# Reshaping a minibinder against a Paenibacillus DUF4363 family protein

The surface our binder covers is mostly loop. It belongs to a DUF4363 family protein from Paenibacillus, and it has a stretch of small and polar residues, a patch where proline, leucine and aromatic side chains come together, and another loop running through proline, tryptophan and alanine.

Here is the target: MKRILLSLYIIALITACSSNSSKQQALSIIDRNLDAIISNGKIQASSNPADYINANLEGYSEILNTGNEGLDYLMNELKESPDNGLREWIIAKACEDMLKDQAPDAPWASGKEWLRVYGESREINQQRGDL

And here is the starting minibinder, 82 residues long: MKVEAKFFNYLGDYWYHIYEVDGKLVAFSADSEGKVTYEDDEEPIKKIIEKGIINDDINFNKKLPEHIAKVAKEKYGIDLLQ

Predicted complex (target, then binder):
Amino acid sequence: MKRILLSLYIIALITACSSNSSKQQALSIIDRNLDAIISNGKIQASSNPADYINANLEGYSEILNTGNEGLDYLMNELKESPDNGLREWIIAKACEDMLKDQAPDAPWASGKEWLRVYGESREINQQRGDL
Amino acid sequence: MKVEAKFFNYLGDYWYHIYEVDGKLVAFSADSEGKVTYEDDEEPIKKIIEKGIINDDINFNKKLPEHIAKVAKEKYGIDLLQ
Repeated sequence: MKRILLSLYIIALITACSSNSSKQQALSIIDRNLDAIISNGKIQASSNPADYINANLEGYSEILNTGNEGLDYLMNELKESPDNGLREWIIAKACEDMLKDQAPDAPWASGKEWLRVYGESREINQQRGDL
Repeated sequence: MKVEAKFFNYLGDYWYHIYEVDGKLVAFSADSEGKVTYEDDEEPIKKIIEKGIINDDINFNKKLPEHIAKVAKEKYGIDLLQ
């Protein structure tokens, strides 16, 4: 009986750690790779933000591979950020790439603008769905 | 001389910094290797403004205005940071 109770306790701990570990891995992967892309010492101050992504496609791919948990984190980071610079642009580009054909078609020049365009796209689709 | 800095995306290719210098617009951009492109012709700048999406957030790559200002002064004799 004691060994059975211990095994159930260990199984419950593993399940909880796995779920919490998956979220923490997504956040850590995103934050580390965003920092590496933005702070790439091999790039001068480029006027093209895509150059930062292109110089670290492996790190960018790791962000995209975080799936829906990463997308939720990126969306919230973009919503909560007080800034609207290079970091926010790269976040928005990642969100757009992760959404694929669900991403809005409208052009955008900043992360905050992408978030607004995305919100408008979802509002239009909801109205049509209600009809 | 009045200097204004604006950022905008020109159809996803380059972000241009547009300044007003002595009543005329000039445009700068930089590539990933730090090479600066300079434009002072009215028609190309007008096309950039018409086709671009204006991003007025001056905090976009914070080192970019400093780099452009250095090249503007050294290569073109334009003082953007008066």

Every structure here, and every gain, loss or tie, is computed rather than measured. Each design makes its substitutions in the best one so far, which we call the working design, and is compared with it.

## Glycine 12 to aspartate, tryptophan 15 to methionine

This variant comes out about level in predicted affinity. On the binder's second strand, Trp15 pairs its backbone with target Ser47 and rests against Pro49, Trp89 and Ala109. Methionine keeps the pairing and the Ala109 contact, while binder Phe60 now reaches target Trp89, perhaps making up for the lost ring. Loop position 12 has no lasting contact either way. We stay with the starting design.

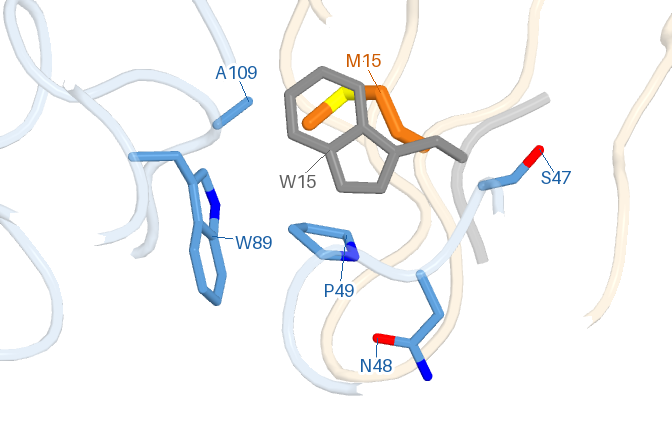
Tryptophan 15 to methionine, with the old side chain gray, the new one orange, and target residues including Ser47, Trp89 and Ala109 blue. Throughout, dashed lines are the polar contacts of just the one model drawn; the text goes by what most predictions agree on, which may be fewer bonds.

## Alanine 30 to leucine, asparagine 55 to aspartate

As a result of these substitutions, predicted affinity falls sharply. Binder Ala30, on the third strand, hydrogen bonds through its backbone to target Ser47, while Asn55, on the fifth, grazes target Ala109 and Ser110. Leucine may crowd the pairing, but the variant cannot be placed reliably, and the new charge could also matter.

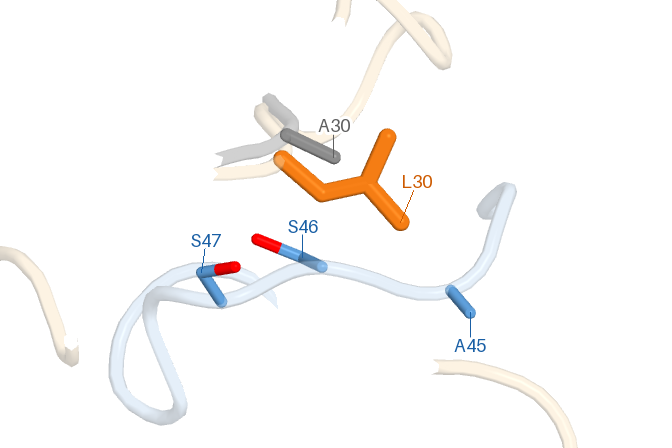
Alanine 30 to leucine, beside target Ala45, Ser46 and Ser47.

## Tryptophan 15 to glycine, aspartate 31 to phenylalanine

After these changes, the binder is predicted to hold on far more loosely than the working design does. No dependable complex emerges, so we can only infer why. Glycine removes the tryptophan's packing and may loosen its strand, and phenylalanine adds bulk where binder Asp31 only brushes target Ser46 and Asp51.

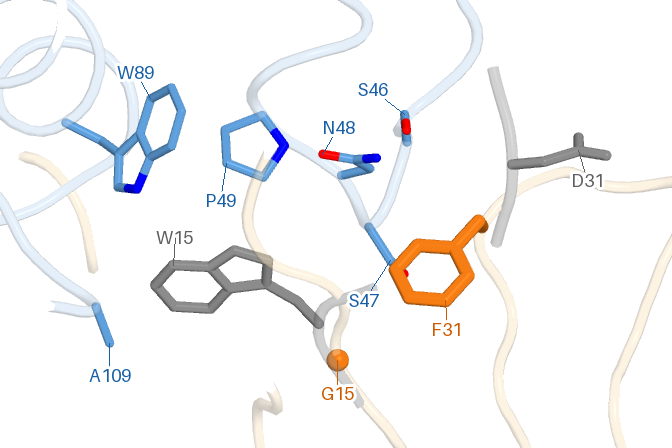
Tryptophan 15 to glycine and aspartate 31 to phenylalanine, overlaid on the earlier pose near target Ser46, Ser47 and Trp89.

## Aspartate 31 to tyrosine, isoleucine 53 to tryptophan, phenylalanine 60 to leucine

Together, these render the binder less sticky in the prediction. Ile53, on its fifth strand, normally lies against target Pro107, Trp108 and Ala109, and its loop residue Phe60 covers target Pro49, Gly85 and Leu86. Both patches may be disturbed, though the binder's placement is too uncertain to tell.

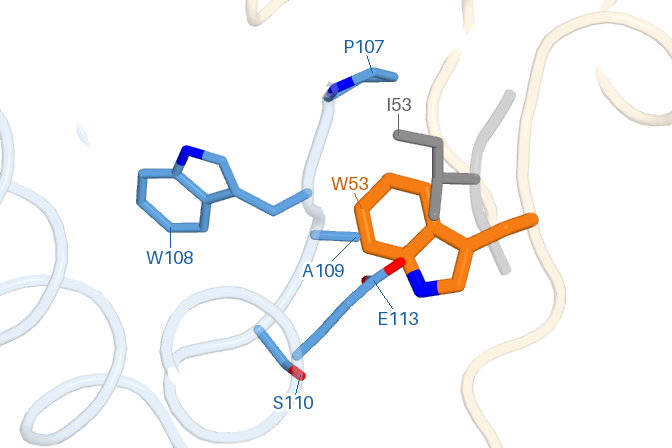
Isoleucine 53 to tryptophan, overlaid on the earlier pose near target Pro107, Trp108 and Ala109.

## Serine 32 to tryptophan, glycine 34 to tyrosine, asparagine 55 to serine

As for this design, it is expected to bind much more loosely. Beforehand, binder Ser32 sits in a loop, bonding backbone to backbone with target Gln44 and touching Asp51, while binder Gly34 skims Gln44. Two large rings may not fit there, but we have no trustworthy structure to check.

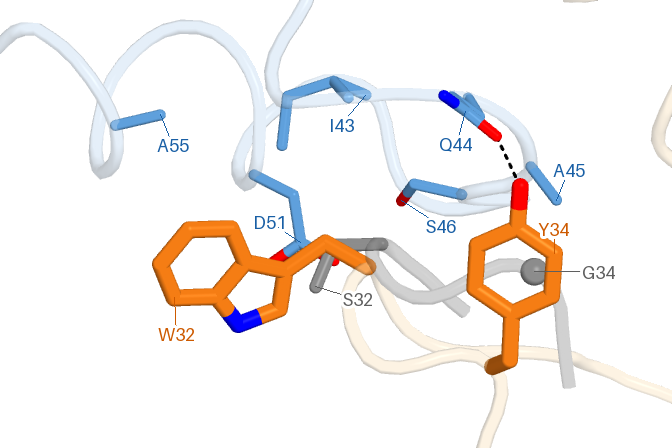
Serine 32 to tryptophan and glycine 34 to tyrosine, near target Gln44 and Asp51.

## Asparagine 9 to valine, tryptophan 15 to methionine

If you make these two substitutions, predicted binding goes up a great deal. Position 9, on the binder's first strand, gives up its contact with target Ala109, and neighboring Tyr10 settles against target Pro49. Met15 keeps the backbone bonds to target Ser47 and still touches Ala109.

Methionine gave only a tie in its earlier pairing, which points toward valine or the combination. Valine favors strands and may steady the sheet, though neither change is tested alone. This becomes the working design.

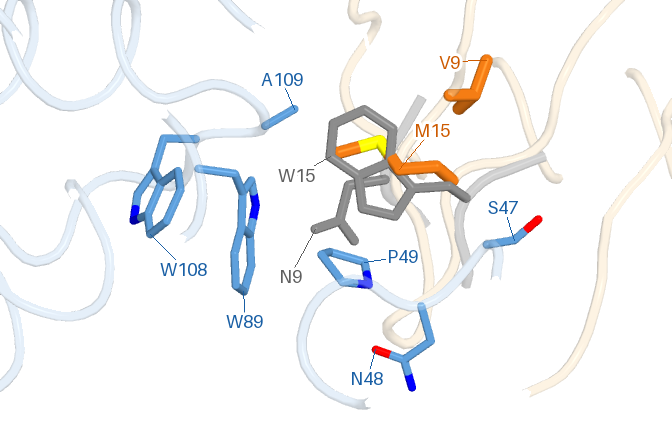
Asparagine 9 to valine and tryptophan 15 to methionine, with target Ser47, Pro49 and Ala109.

## Asparagine 55 to valine, asparagine 61 to valine

This variant yields roughly the same predicted affinity. Binder position 55 trades a hydrogen bond to the backbone of target Ala109 for packing against it. Loop position 61 trades a hydrogen bond to target Tyr52 for contact with Leu86. Nonpolar contact seems to repay the lost bonds, and we keep neither change.

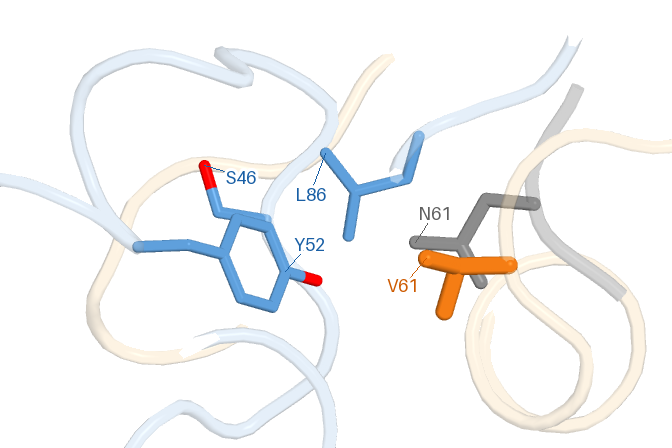
Asparagine 61 to valine, among target Ser46, Tyr52 and Leu86.

## Glycine 12 to aspartate, proline 44 to valine

As a result of this pair, computed affinity increases. Neither binder position makes lasting contact with the target, before or after, so contacts do not explain the gain. Removing a proline from the first helix might help the fold. We carry both forward.

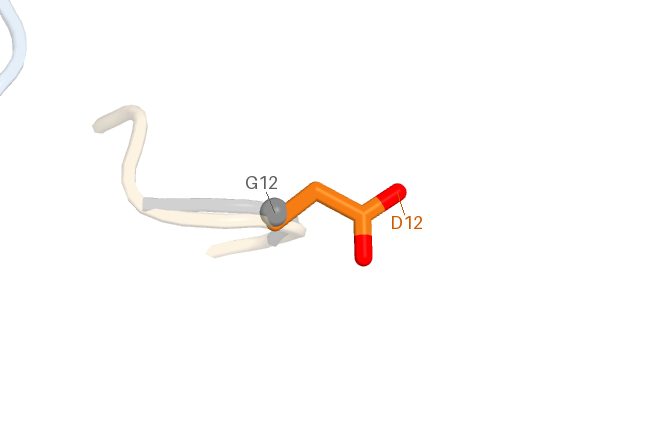
Glycine 12 to aspartate, with no target residue near enough to draw.

## Aspartate 40 to serine, lysine 63 to proline

After these substitutions, the modelled binder holds on about as tightly as the working design. Its loop position 40 stays off the interface, and Lys63, in its second helix, has only a glancing contact with target Gln44 and Ala45 to lose. The working design stands.

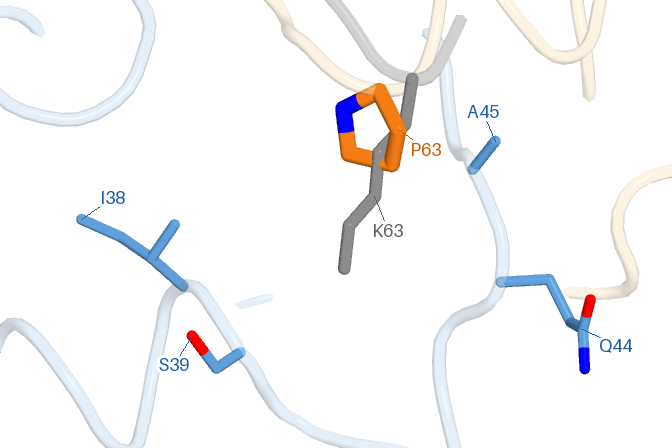
Lysine 63 to proline, near target Gln44 and Ala45.

## Methionine 15 to glutamate, phenylalanine 60 to methionine

Here the substitutions make the binder far less sticky, by prediction. In the working design, Phe60 spans target Pro49, Gly85, Leu86 and Trp89, and bonds to the Leu86 backbone. Methionine retains only Pro49. Binder Glu15 keeps its bonds to target Ser47 but leaves Ala109. Both the lost ring and a charge beside nonpolar surface are plausible costs.

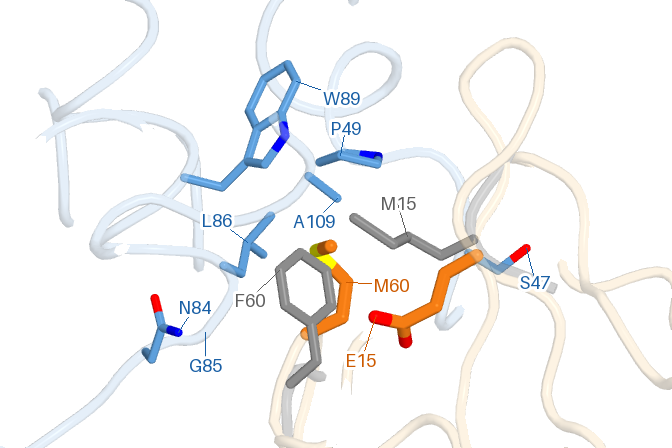
Methionine 15 to glutamate and phenylalanine 60 to methionine, with target Ser47, Pro49, Leu86 and Trp89.

## Aspartate 31 to serine, isoleucine 53 to tyrosine

Turning to this pair, we find much looser predicted binding. Binder position 31 remains marginal, but Tyr53 touches only target Pro107, losing Trp108 and Ala109, and binder Leu64 slips off target Ser47. A compact, branched side chain probably suits the Pro107 loop better than a long ring.

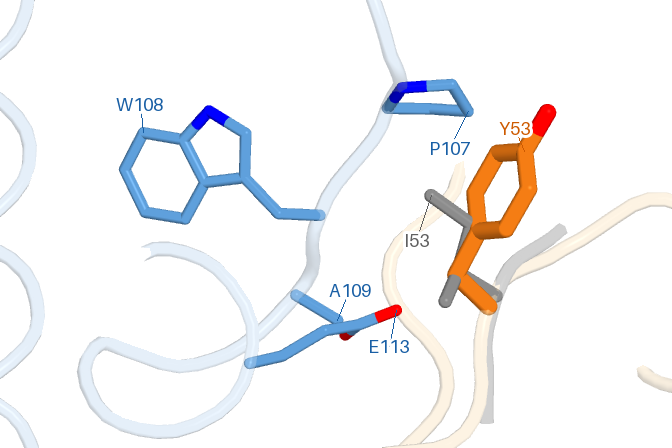
Isoleucine 53 to tyrosine, beside target Pro107, Trp108 and Ala109.

## Tyrosine 14 to arginine, methionine 15 to glutamine, histidine 67 to glycine

If you make all three, expected binding goes down. Binder Arg14 loses the tyrosine's contact with target Asn48, and Gly67, in the second helix, scarcely reaches target Ala45. Gln15 gains a hydrogen bond to the backbone of target Ala109, but binder Asn55 loses its own. The new polar contacts apparently fail to cover the losses.

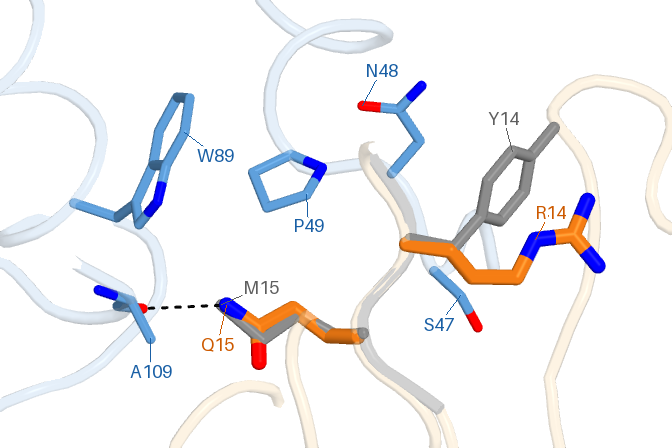
Tyrosine 14 to arginine and methionine 15 to glutamine, with target Ser47, Asn48 and Ala109.

## Serine 29 to alanine, isoleucine 58 to leucine, proline 65 to phenylalanine

This variant brings a gain in predicted affinity. Binder position 29, on the third strand, only grazes target Ser47, and positions 58, in a loop, and 65, in the second helix, make no steady contact. Elsewhere, binder Asp57 picks up target Asn84 and binder Leu64 picks up Ser46, while Met15 leaves target Ala109. The benefit looks indirect, possibly from a helix freed of proline. All three join the working design.

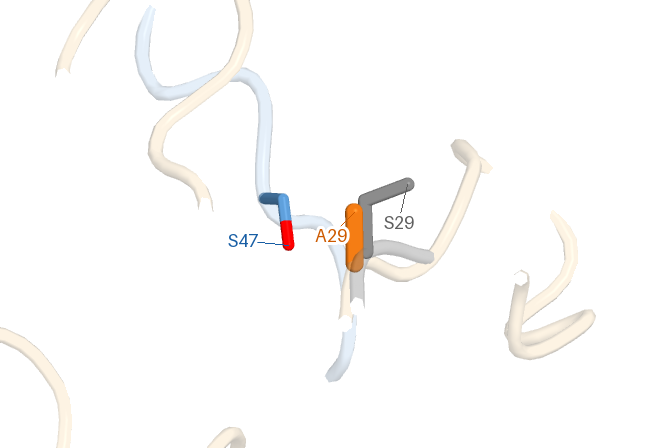
Serine 29 to alanine, beside target Ser47.

## Asparagine 55 to histidine, leucine 64 to lysine

As a result of these changes, modelled affinity decreases. Binder His55 gives up the hydrogen bond to target Ala109 for one to the Asn84 backbone, and touches Ser110. Binder Lys64 covers target Ala45 through Ser47 as leucine does, but brings a charge. Either change might be behind binder Met15 losing a bond to Ser47 and binder Asp57 leaving Asn84.

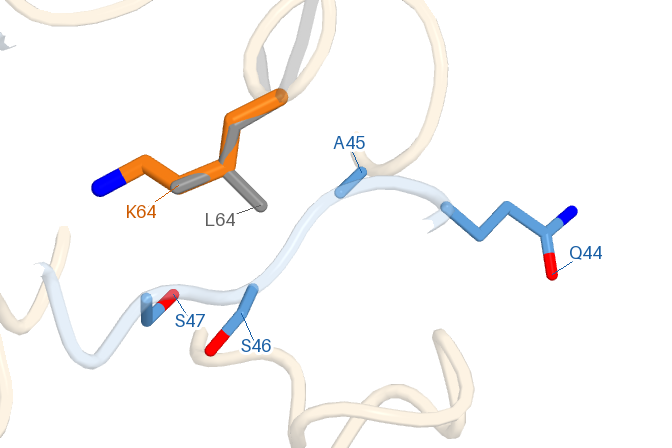
Leucine 64 to lysine, along target Gln44 through Ser47.

## Alanine 30 to serine, lysine 63 to asparagine

After this pair, the predicted grip is about as tight as the working design's. Binder Ser30 preserves the pairing with target Ser47 and adds a hydrogen bond to the Ala45 backbone, while position 63 stays peripheral. The new bond may merely repay the cost of taking a hydroxyl out of water. Neither change is kept.

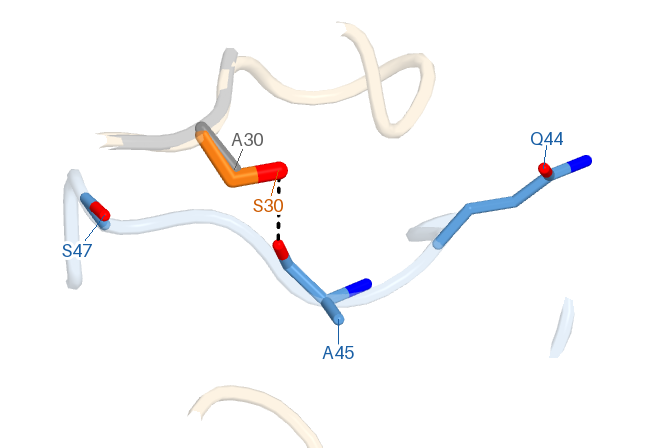
Alanine 30 to serine, with target Gln44, Ala45 and Ser47.

## Isoleucine 53 to asparagine, phenylalanine 60 to aspartate

These substitutions are predicted to leave the binder far less sticky. Its Asn53 reaches only target Pro107, and its Asp60 hardly meets target Gly85. Both nonpolar patches lose most of their cover from these positions, which likely explains the drop.

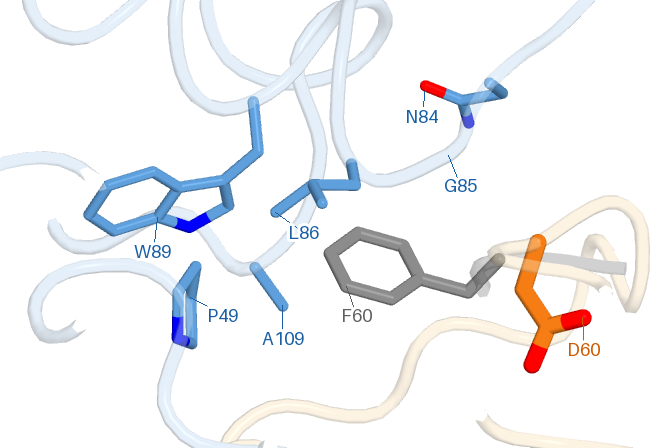
Phenylalanine 60 to aspartate, facing target Pro49, Gly85, Leu86 and Trp89.

## Alanine 29 to histidine, isoleucine 49 to glutamate

As for this combination, it is computed to bind much like the working design. Binder position 29 still just brushes target Ser47, and position 49, in the binder's first helix, stays clear of the target. We keep neither.

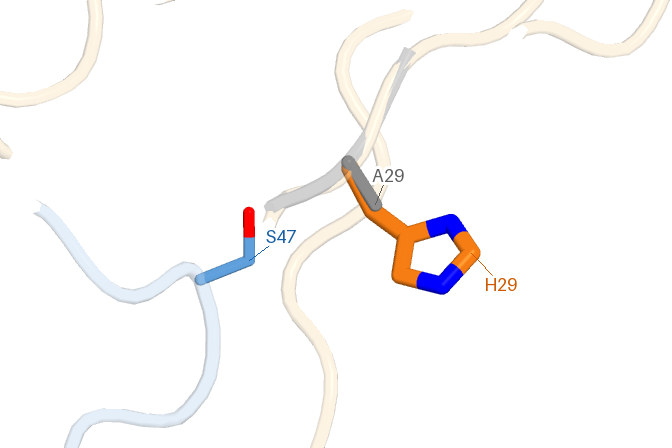
Alanine 29 to histidine, beside target Ser47.

## What this target wants from a binder

The best design overall is the one that adds Ala29, Leu58 and Phe65 to the earlier Val9, Met15, Asp12 and Val44. It is predicted to bind far better than the start, with a confidently modelled interface.

Here is its sequence: MKVEAKFFVYLDDYMYHIYEVDGKLVAFAADSEGKVTYEDDEEVIKKIIEKGIINDDLNFNKKLFEHIAKVAKEKYGIDLLQ

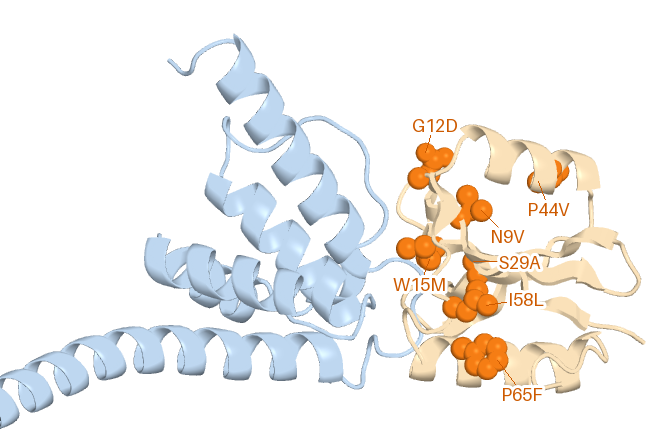
The whole final complex, with the target pale blue, the binder pale orange and side chains that differ from the start as orange spheres.

The predictions favor a binder that holds target Ser47 through the backbones of positions 15 and 30. They suit methionine or tryptophan at 15, and something small, alanine or serine, at 30. Around that pairing, they favor aromatic Phe60 on the target's Pro49, Leu86 and Trp89 patch, branched Ile53 on its Pro107 loop, and Tyr14, Leu64 and His67 along its Ala45 to Asn48 stretch. Binder positions 55 and 61 accept either a pair of hydrogen-bonding asparagines or a pair of valines.

Because the substitutions come in groups, the warnings are inferences. The predictions disfavor glycine, glutamate or glutamine at binder position 15, bulk at 30 through 32 and at 34, large rings or polar groups at 53, and losing the ring at 60. The gains come in designs that mostly change residues with little or no target contact, so the predictions favor preserving the anchors and adjusting the fold that supports them.